User: The target is sulfurtransferase TusB from Methylomonas: MLHIVASSPVRPEWLERIGSGDDVVLLDAAALSARAGHRDNPLLQSVLDRECGVFVLREYAEACGLAPDAAMAGVAWTDYAGLVDLTVKHPVAHTWR

The starting antibody Fv, numbered sequentially along each chain, is: VH: QVQLVQSGAEVKKPGSSVKVSCKASGGSFRTYLISWVRQAPGQGLEWMGWINPGSGKANYAQKFQGRVIITADESSNTAYMELNSLKSEDTAVYYCAKLEQVYFYGGGGLNAPALDIWGQGTMVTVSS VL: DIVLTQTPLSLPVSLGDQASISCRSSQSVVDRYGFNSLHWYLQKPGQSPKLLIYKVSNRASGVPDRFSGSGSGTDFTLKISRVEAEDLGVYFCSQNVRRFVFTFGAGTKLELK

Computed backbone of the complex, before any changes:
Amino acid sequence: MLHIVASSPVRPEWLERIGSGDDVVLLDAAALSARAGHRDNPLLQSVLDRECGVFVLREYAEACGLAPDAAMAGVAWTDYAGLVDLTVKHPVAHTWR
Amino acid sequence: QVQLVQSGAEVKKPGSSVKVSCKASGGSFRTYLISWVRQAPGQGLEWMGWINPGSGKANYAQKFQGRVIITADESSNTAYMELNSLKSEDTAVYYCAKLEQVYFYGGGGLNAPALDIWGQGTMVTVSS
Amino acid sequence: DIVLTQTPLSLPVSLGDQASISCRSSQSVVDRYGFNSLHWYLQKPGQSPKLLIYKVSNRASGVPDRFSGSGSGTDFTLKISRVEAEDLGVYFCSQNVRRFVFTFGAGTKLELK
Repeated sequence: MLHIVASSPVRPEWLERIGSGDDVVLLDAAALSARAGHRDNPLLQSVLDRECGVFVLREYAEACGLAPDAAMAGVAWTDYAGLVDLTVKHPVAHTWR
Repeated sequence: QVQLVQSGAEVKKPGSSVKVSCKASGGSFRTYLISWVRQAPGQGLEWMGWINPGSGKANYAQKFQGRVIITADESSNTAYMELNSLKSEDTAVYYCAKLEQVYFYGGGGLNAPALDIWGQGTMVTVSS
Repeated sequence: DIVLTQTPLSLPVSLGDQASISCRSSQSVVDRYGFNSLHWYLQKPGQSPKLLIYKVSNRASGVPDRFSGSGSGTDFTLKISRVEAEDLGVYFCSQNVRRFVFTFGAGTKLELK
């Protein structure tokens, strides 16, 4: 499943059932949850520990002033082409607001 | 530019513990993982575990689970590896290494994590 | 665990020779996004390992273009087009196809004849 998260703070119940092979994309205000030191980092780390990808869309990160070297370890950066690829790889996508 | 400087060599008795430090300078300490790898004399490399300084989360290789504790102190930009119940087989050089953290997907491929910056190593000798 | 088998374990050369080192994995090291998670390190005598090649073929900063990496799936090769004295040491391949879990090959010692 592809989990699309569009608001901050990220709620634990949105991601508690995530399994290996799922991916999370942080859009809009949720991109800031990937900043190193953000209070959501432990939750995002737990997602990474389940062998899931955590992705930030470059366009939203740039708009928020989040540089790659300011993001927590393990978060991947993507663009719109990569986002399309993720939606193709996952038969189900769900947006959390 | 990131640099990793480790604590000095130690001589320990069997059954004791050792705590090796790894001080980072340059870059943002919260933004990369610190991994620990050891090398027994004349042997290859063995991964022990890592710490995420930003979250405080550590993970350990199964072989070391229960004997190793990896921690980080953000105020001093220092990671620590403590190995308990030392045996003569634990005689090795212990390295810390920075795990490359920036991944790009779609635009030039995914930058898979590699151990790109290594400390100078800390010799730990366990003898009676 | 994914086992990496390096061949040869010792590679005697003359300066200026081409050198070739093989790394074979017991399982695919292609991640679920399609990228190979296979890296090469050089450990010179008395030094810590240094990253040489990451993701099969990408040279780390400051690594000369005489070093090249290739391969896919389970079979990987490091080549040195013209060996220089500074290239002597032990070469390790490593993999982390499962994120943050590393294994290393046993090493290949590049040494003068």

Reply: All structures and binding effects discussed here are inferred by computation, not observed in experiments.

User: What happens with VL R32->W and VL Y33->R? The arginine forms a salt bridge with target D23 and hydrogen bonds to the target backbone at G21, D22 and E51. The tyrosine hydrogen-bonds to target D23 and G53 and rests against F55.

Reply: Predicted binding is sharply reduced, and no reliable complex emerges. Losing both partners of target D23 probably dismantles a polar anchor, though the two effects cannot be separated. The starting design remains the reference.

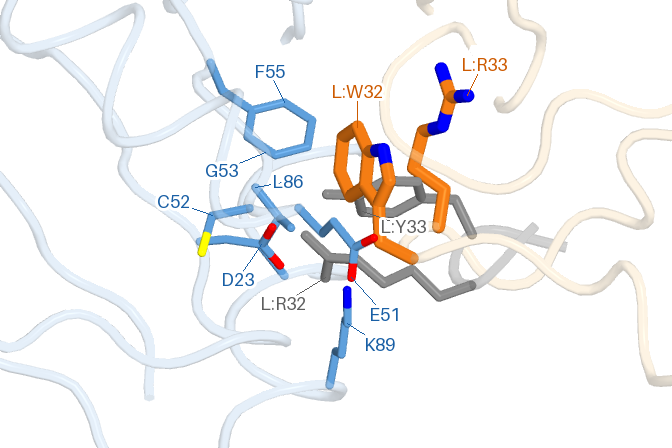
VL R32->W and Y33->R near target D23, E51 and F55, with old side chains gray, new ones orange and target residues blue. These views use one predicted model apiece and draw its polar contacts as dashes; only those that persist from model to model count as bonds in the text.

User: How about VH F104->I with VH L110->V? The phenylalanine lies against target P68 and W77, while the leucine has no consistent contact.

Reply: Predicted binding is unchanged, so the reference stays. The isoleucine only grazes target W77 and the valine makes no lasting contact, suggesting that a ring at VH 104 is dispensable.

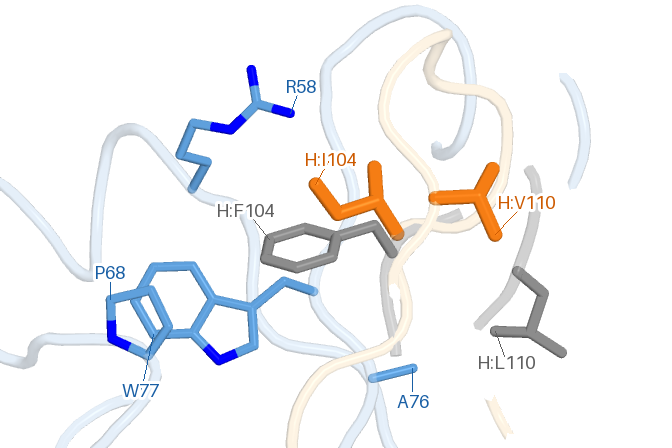
VH F104->I and L110->V with target R58, P68 and W77.

User: What if VL Y33->R, at the tyrosine beside target D23 and F55, is paired with VL R98->Y, at the arginine salt-bridged to target E51?

Reply: Predicted affinity falls steeply, and the mutant is dropped. Its placement is too uncertain to read contacts from. Both severe losses share VL Y33->R, which casts suspicion on it without isolating it.

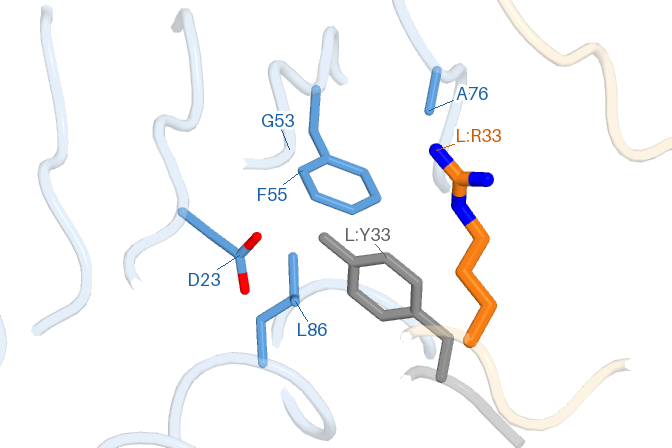
VL Y33->R near target D23 and F55, with the mutant laid onto the earlier design's pose.

User: And VH T31->R with VH Y103->V? The threonine touches target D69 and A70. The tyrosine covers target G74 and A76 and shares a backbone hydrogen bond with W77.

Reply: The reference holds, as predicted binding is greatly reduced. Again there is no dependable pose. Valine may be too short to cover that surface, or arginine too bulky for its site.

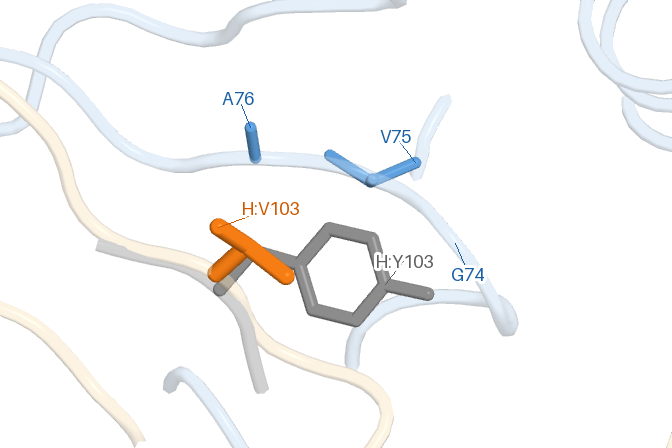
VH Y103->V beside target G74, V75 and A76.

User: What about VH Y105->N and VH G107->R? The tyrosine contacts target F55, T78, G82, D85 and L86 and hydrogen-bonds to W77 and T78. The glycine just brushes target D79.

Reply: Predicted binding is improved, making this the reference. The asparagine only skims target T78, D79 and G82, and the arginine skims D85. VH Y103 loses its hold on target A76 and W77, while VH W50, N52 and S55 gain contacts with target Q45, A73 and N41, respectively. A shift in fit may help, as may positive charge near acidic residues, but neither mutation can be credited alone.

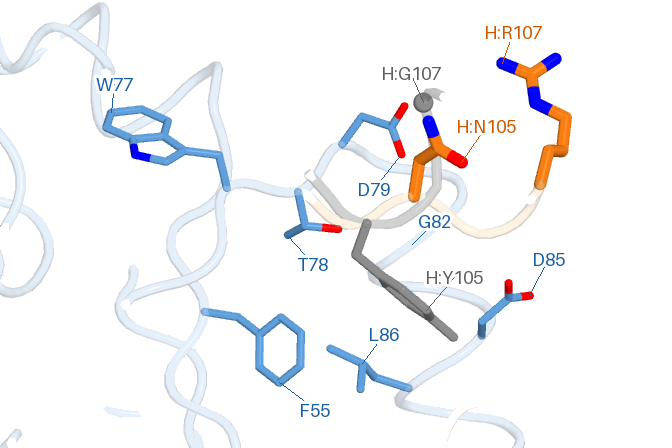
VH Y105->N and G107->R near target F55, T78, D79 and D85.

User: Now take VH R107->K and VL Y33->F. The arginine lightly touches target D85, and the tyrosine hydrogen-bonds to target D23 and leans on F55 and K89.

Reply: Predicted affinity holds steady, and neither is adopted. The lysine still brushes target D85. The phenylalanine gives up the hydrogen bond and settles against target L86 and K89, so the ring may matter more than the hydroxyl.

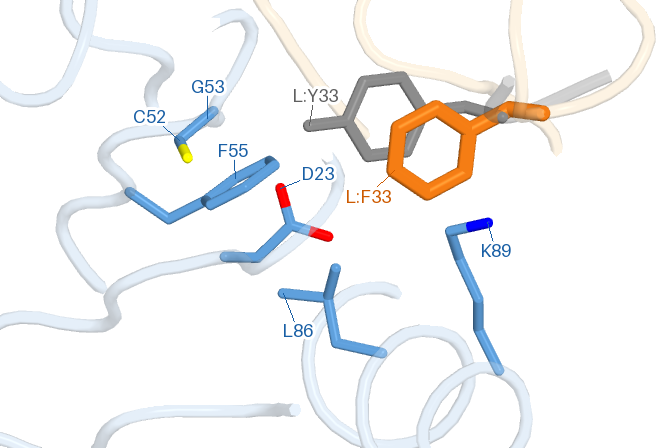
VL Y33->F among target D23, F55, L86 and K89.

User: What does VH L33->A do alone? That leucine makes only glancing contact with target A73.

Reply: Predicted affinity rises, and the alanine joins the reference. It touches target A73 just as lightly, so contacts do not explain the gain. Perhaps a smaller side chain eases crowding.

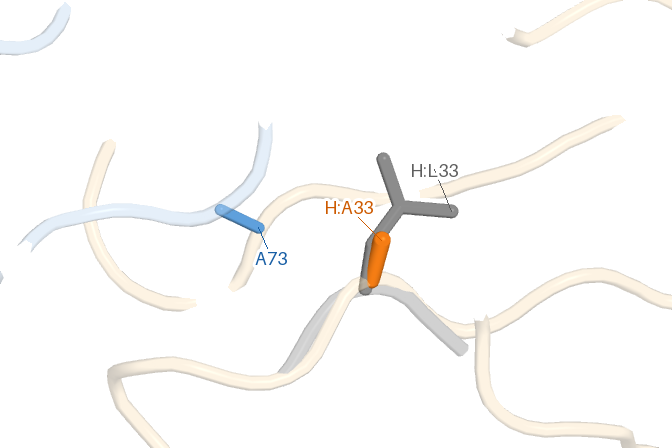
VH L33->A beside target A73.

User: How do VL R32->K and VL R98->H fare? These arginines form salt bridges with target D23 and E51, respectively, and the first sits near the like charge of target K89.

Reply: They leave predicted binding unchanged and are not kept. The lysine preserves the salt bridge and all three backbone partners, while the histidine hydrogen-bonds to target E51. Other polar donors apparently can serve here.

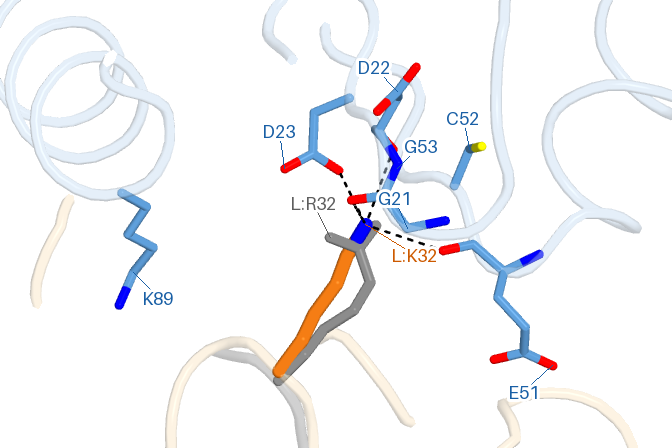
VL R32->K near target G21, D22, D23 and E51.

User: What about VH F104->S with VH N105->Y? In this reference, the phenylalanine lies against target F55, T78, G82 and L86 and hydrogen-bonds to W77 and T78. The asparagine grazes target G82.

Reply: This becomes the reference, because predicted binding is improved. The serine keeps the backbone bond to target W77, and the restored tyrosine has no stable contact. Those contacts offer no explanation for the gain.

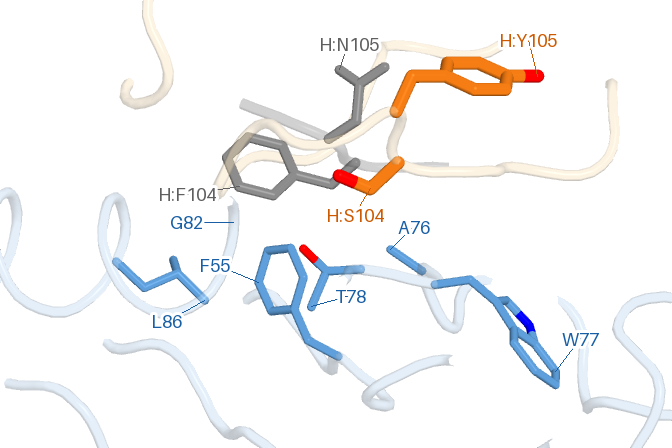
VH F104->S and N105->Y near target F55, W77, T78 and L86.

User: And VH T31->S with VH L110->P? The threonine meets target A36, A70 and A71, and the leucine now meets target G53, F55 and A76.

Reply: Predicted affinity stays level, so the reference stands. The serine hydrogen-bonds to the target backbone at D69 and A71, while the proline retains only target F55. New hydrogen bonds may offset lost packing.

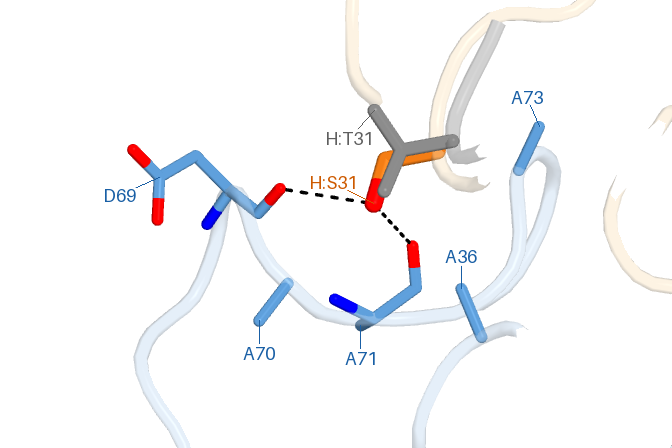
VH T31->S near target A36, D69, A70 and A71.

User: Does VH G106->M matter? The glycine skims target D79, A81, G82 and D85.

Reply: Predicted binding is essentially the same, and the glycine stays. The methionine finds no lasting partner, so its bulk seems unused, although VH R107 gains a salt bridge with target D85.

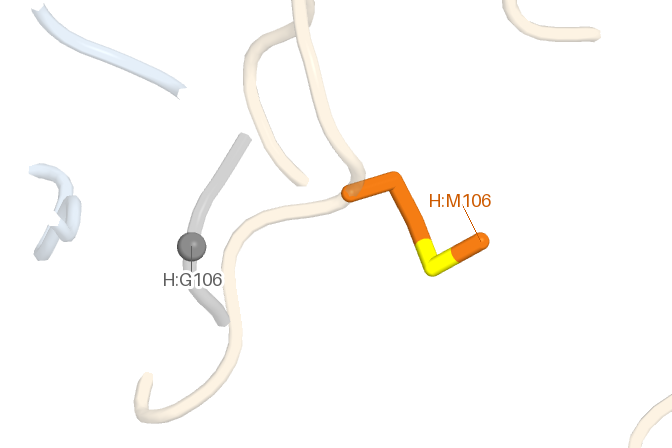
VH G106->M, with the old binder laid onto the new pose and no target residue close enough to draw.

User: What of VH G108->P with VL R98->K? The glycine has no regular contact, and the arginine pairs with target E51.

Reply: There is no real change in predicted affinity, and both are set aside. The proline reaches target F55, D85 and L86, and the lysine keeps the salt bridge. Extra contacts need not bring a predicted benefit.

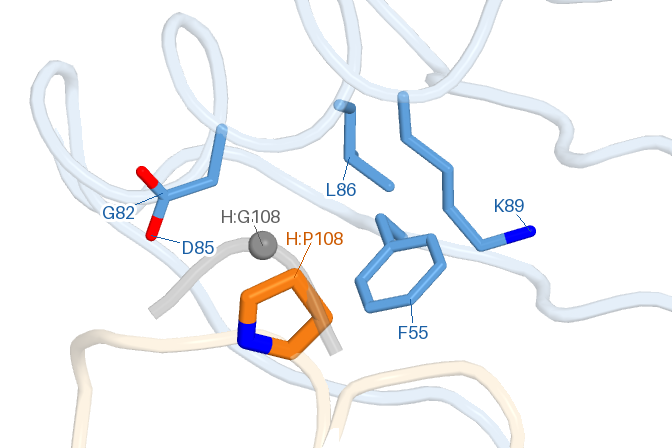
VH G108->P near target F55, D85 and L86.

User: How about VH A33->S, where the alanine brushes target A73?

Reply: Predicted affinity falls, so alanine is retained. Serine makes the same faint contact. Its hydroxyl may be poorly accommodated beside the target's methyl group, implying that smallness alone is not enough.

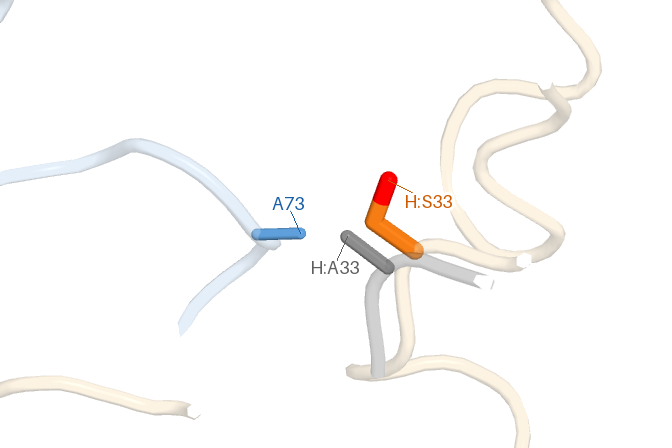
VH A33->S beside target A73.

User: And VH A33->L, at that same light contact, with VL R32->K, at the arginine bound to target G21, D22, D23 and E51?

Reply: Predicted binding is reduced, and the reference stays. The lysine keeps those polar bonds, while the leucine presses more fully on target A73. Leucine is the likelier cause, since removing it helped earlier and the lysine was tolerated in another pair.

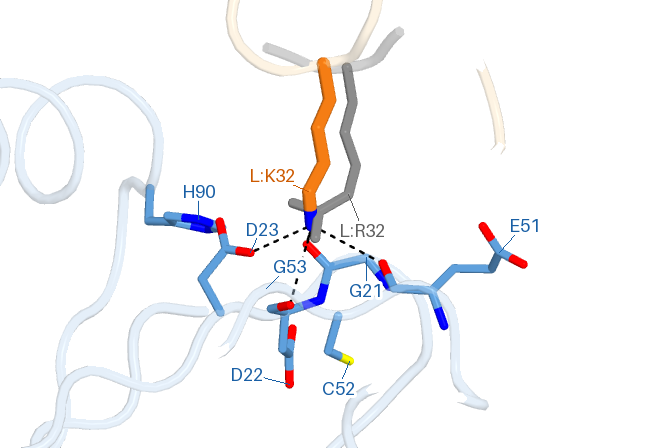
VL R32->K near target G21, D22, D23 and E51.

User: What happens with VH Y103->W and VH S104->N? The tyrosine now rests on target P68, and the serine's backbone bonds to target W77.

Reply: Predicted affinity rises, and both enter the reference. The tryptophan covers target G74 and A76 and takes over the backbone bond to W77, while the asparagine hydrogen-bonds to target R58. VL R99 switches from the target backbone at G74 to L48 and C52. A broad ring plausibly suits those small residues, but the mutations' shares are unknown.

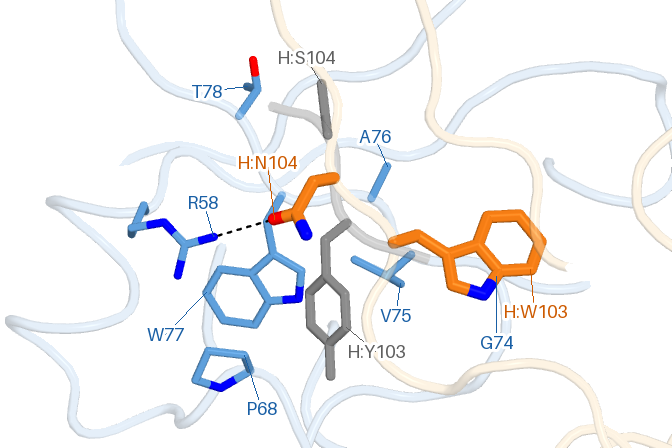
VH Y103->W and S104->N near target R58, G74, A76 and W77.

User: What about VH K57->H with VL Y33->A? The lysine lies along target Q45 and forms a salt bridge with D49. The tyrosine engages target D23, G53 and F55.

Reply: With predicted binding reduced, neither is kept. The histidine still meets target Q45 but offers D49 only a hydrogen bond. The alanine loses touch with the target, and VH S55 lets go of target Q45. Both the lost charge and the lost ring could contribute.

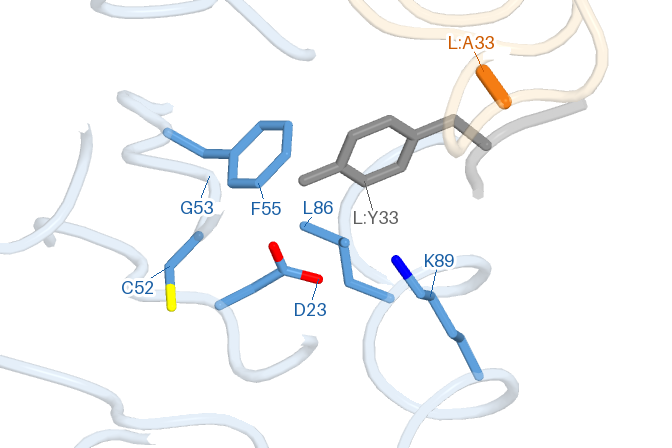
VL Y33->A near target D23, G53 and F55.

User: And VH R30->Y with VL Y33->K? The arginine rests against target A36 and G37, and the tyrosine against target D23, G53 and F55.

Reply: Predicted affinity falls heavily, leaving the reference in place. The new tyrosine keeps both contacts, but the lysine merely grazes target K89, and VH S55 and Y105 lose hydrogen bonds. Replacing the ring with a positive charge near another is the more likely cause.

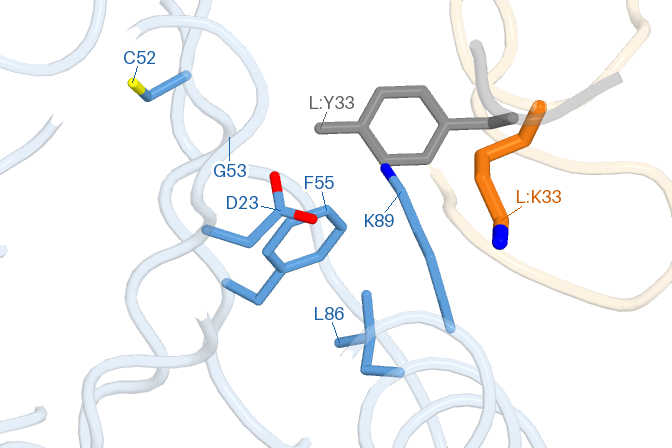
VL Y33->K near target D23, F55 and K89.

User: Which design comes out best?

Reply: The one from the VH Y103->W and S104->N mutant. Relative to the start, it carries VH L33->A, Y103->W, F104->N and G107->R. Its predicted binding is greatly improved, and its interface is modelled with confidence: VH: QVQLVQSGAEVKKPGSSVKVSCKASGGSFRTYAISWVRQAPGQGLEWMGWINPGSGKANYAQKFQGRVIITADESSNTAYMELNSLKSEDTAVYYCAKLEQVWNYGRGGLNAPALDIWGQGTMVTVSS VL: DIVLTQTPLSLPVSLGDQASISCRSSQSVVDRYGFNSLHWYLQKPGQSPKLLIYKVSNRASGVPDRFSGSGSGTDFTLKISRVEAEDLGVYFCSQNVRRFVFTFGAGTKLELK

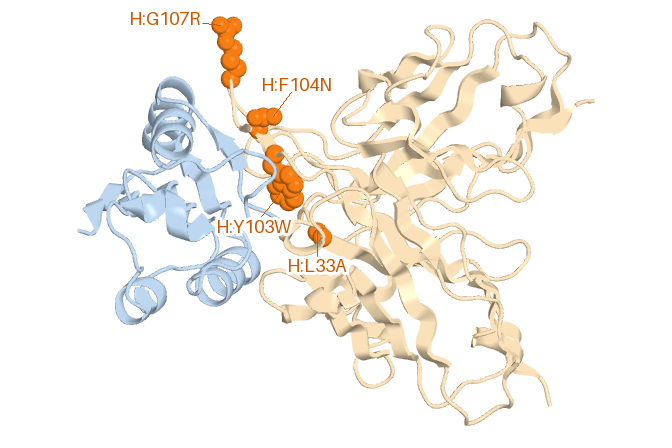
The final complex, with the target pale blue, the binder pale orange and side chains that differ from the start as orange spheres.

User: What does this target want from a binder?

Reply: The predictions favor aromatic VH residues along the target strand around W77. In the best design, VH W103 covers target G74 and A76, VH Y105 lies against target F55, T78, G82 and L86, and both make backbone bonds to W77. Between them, a polar VH N104 reaches target R58.

They also favor positive or hydrogen-donating side chains facing the target's acids: VL 32 at D23, VL 98 at E51 and VH 57 at D49. VL 33 appears to need a ring, either tyrosine or phenylalanine, and VH 33 does best as a small, nonpolar alanine.

Avoid leucine or serine at VH 33 and positive charge or alanine at VL 33, and be wary of shrinking VH 103. The advice on VL 33 and VH 103 is less certain because it rests on paired mutations.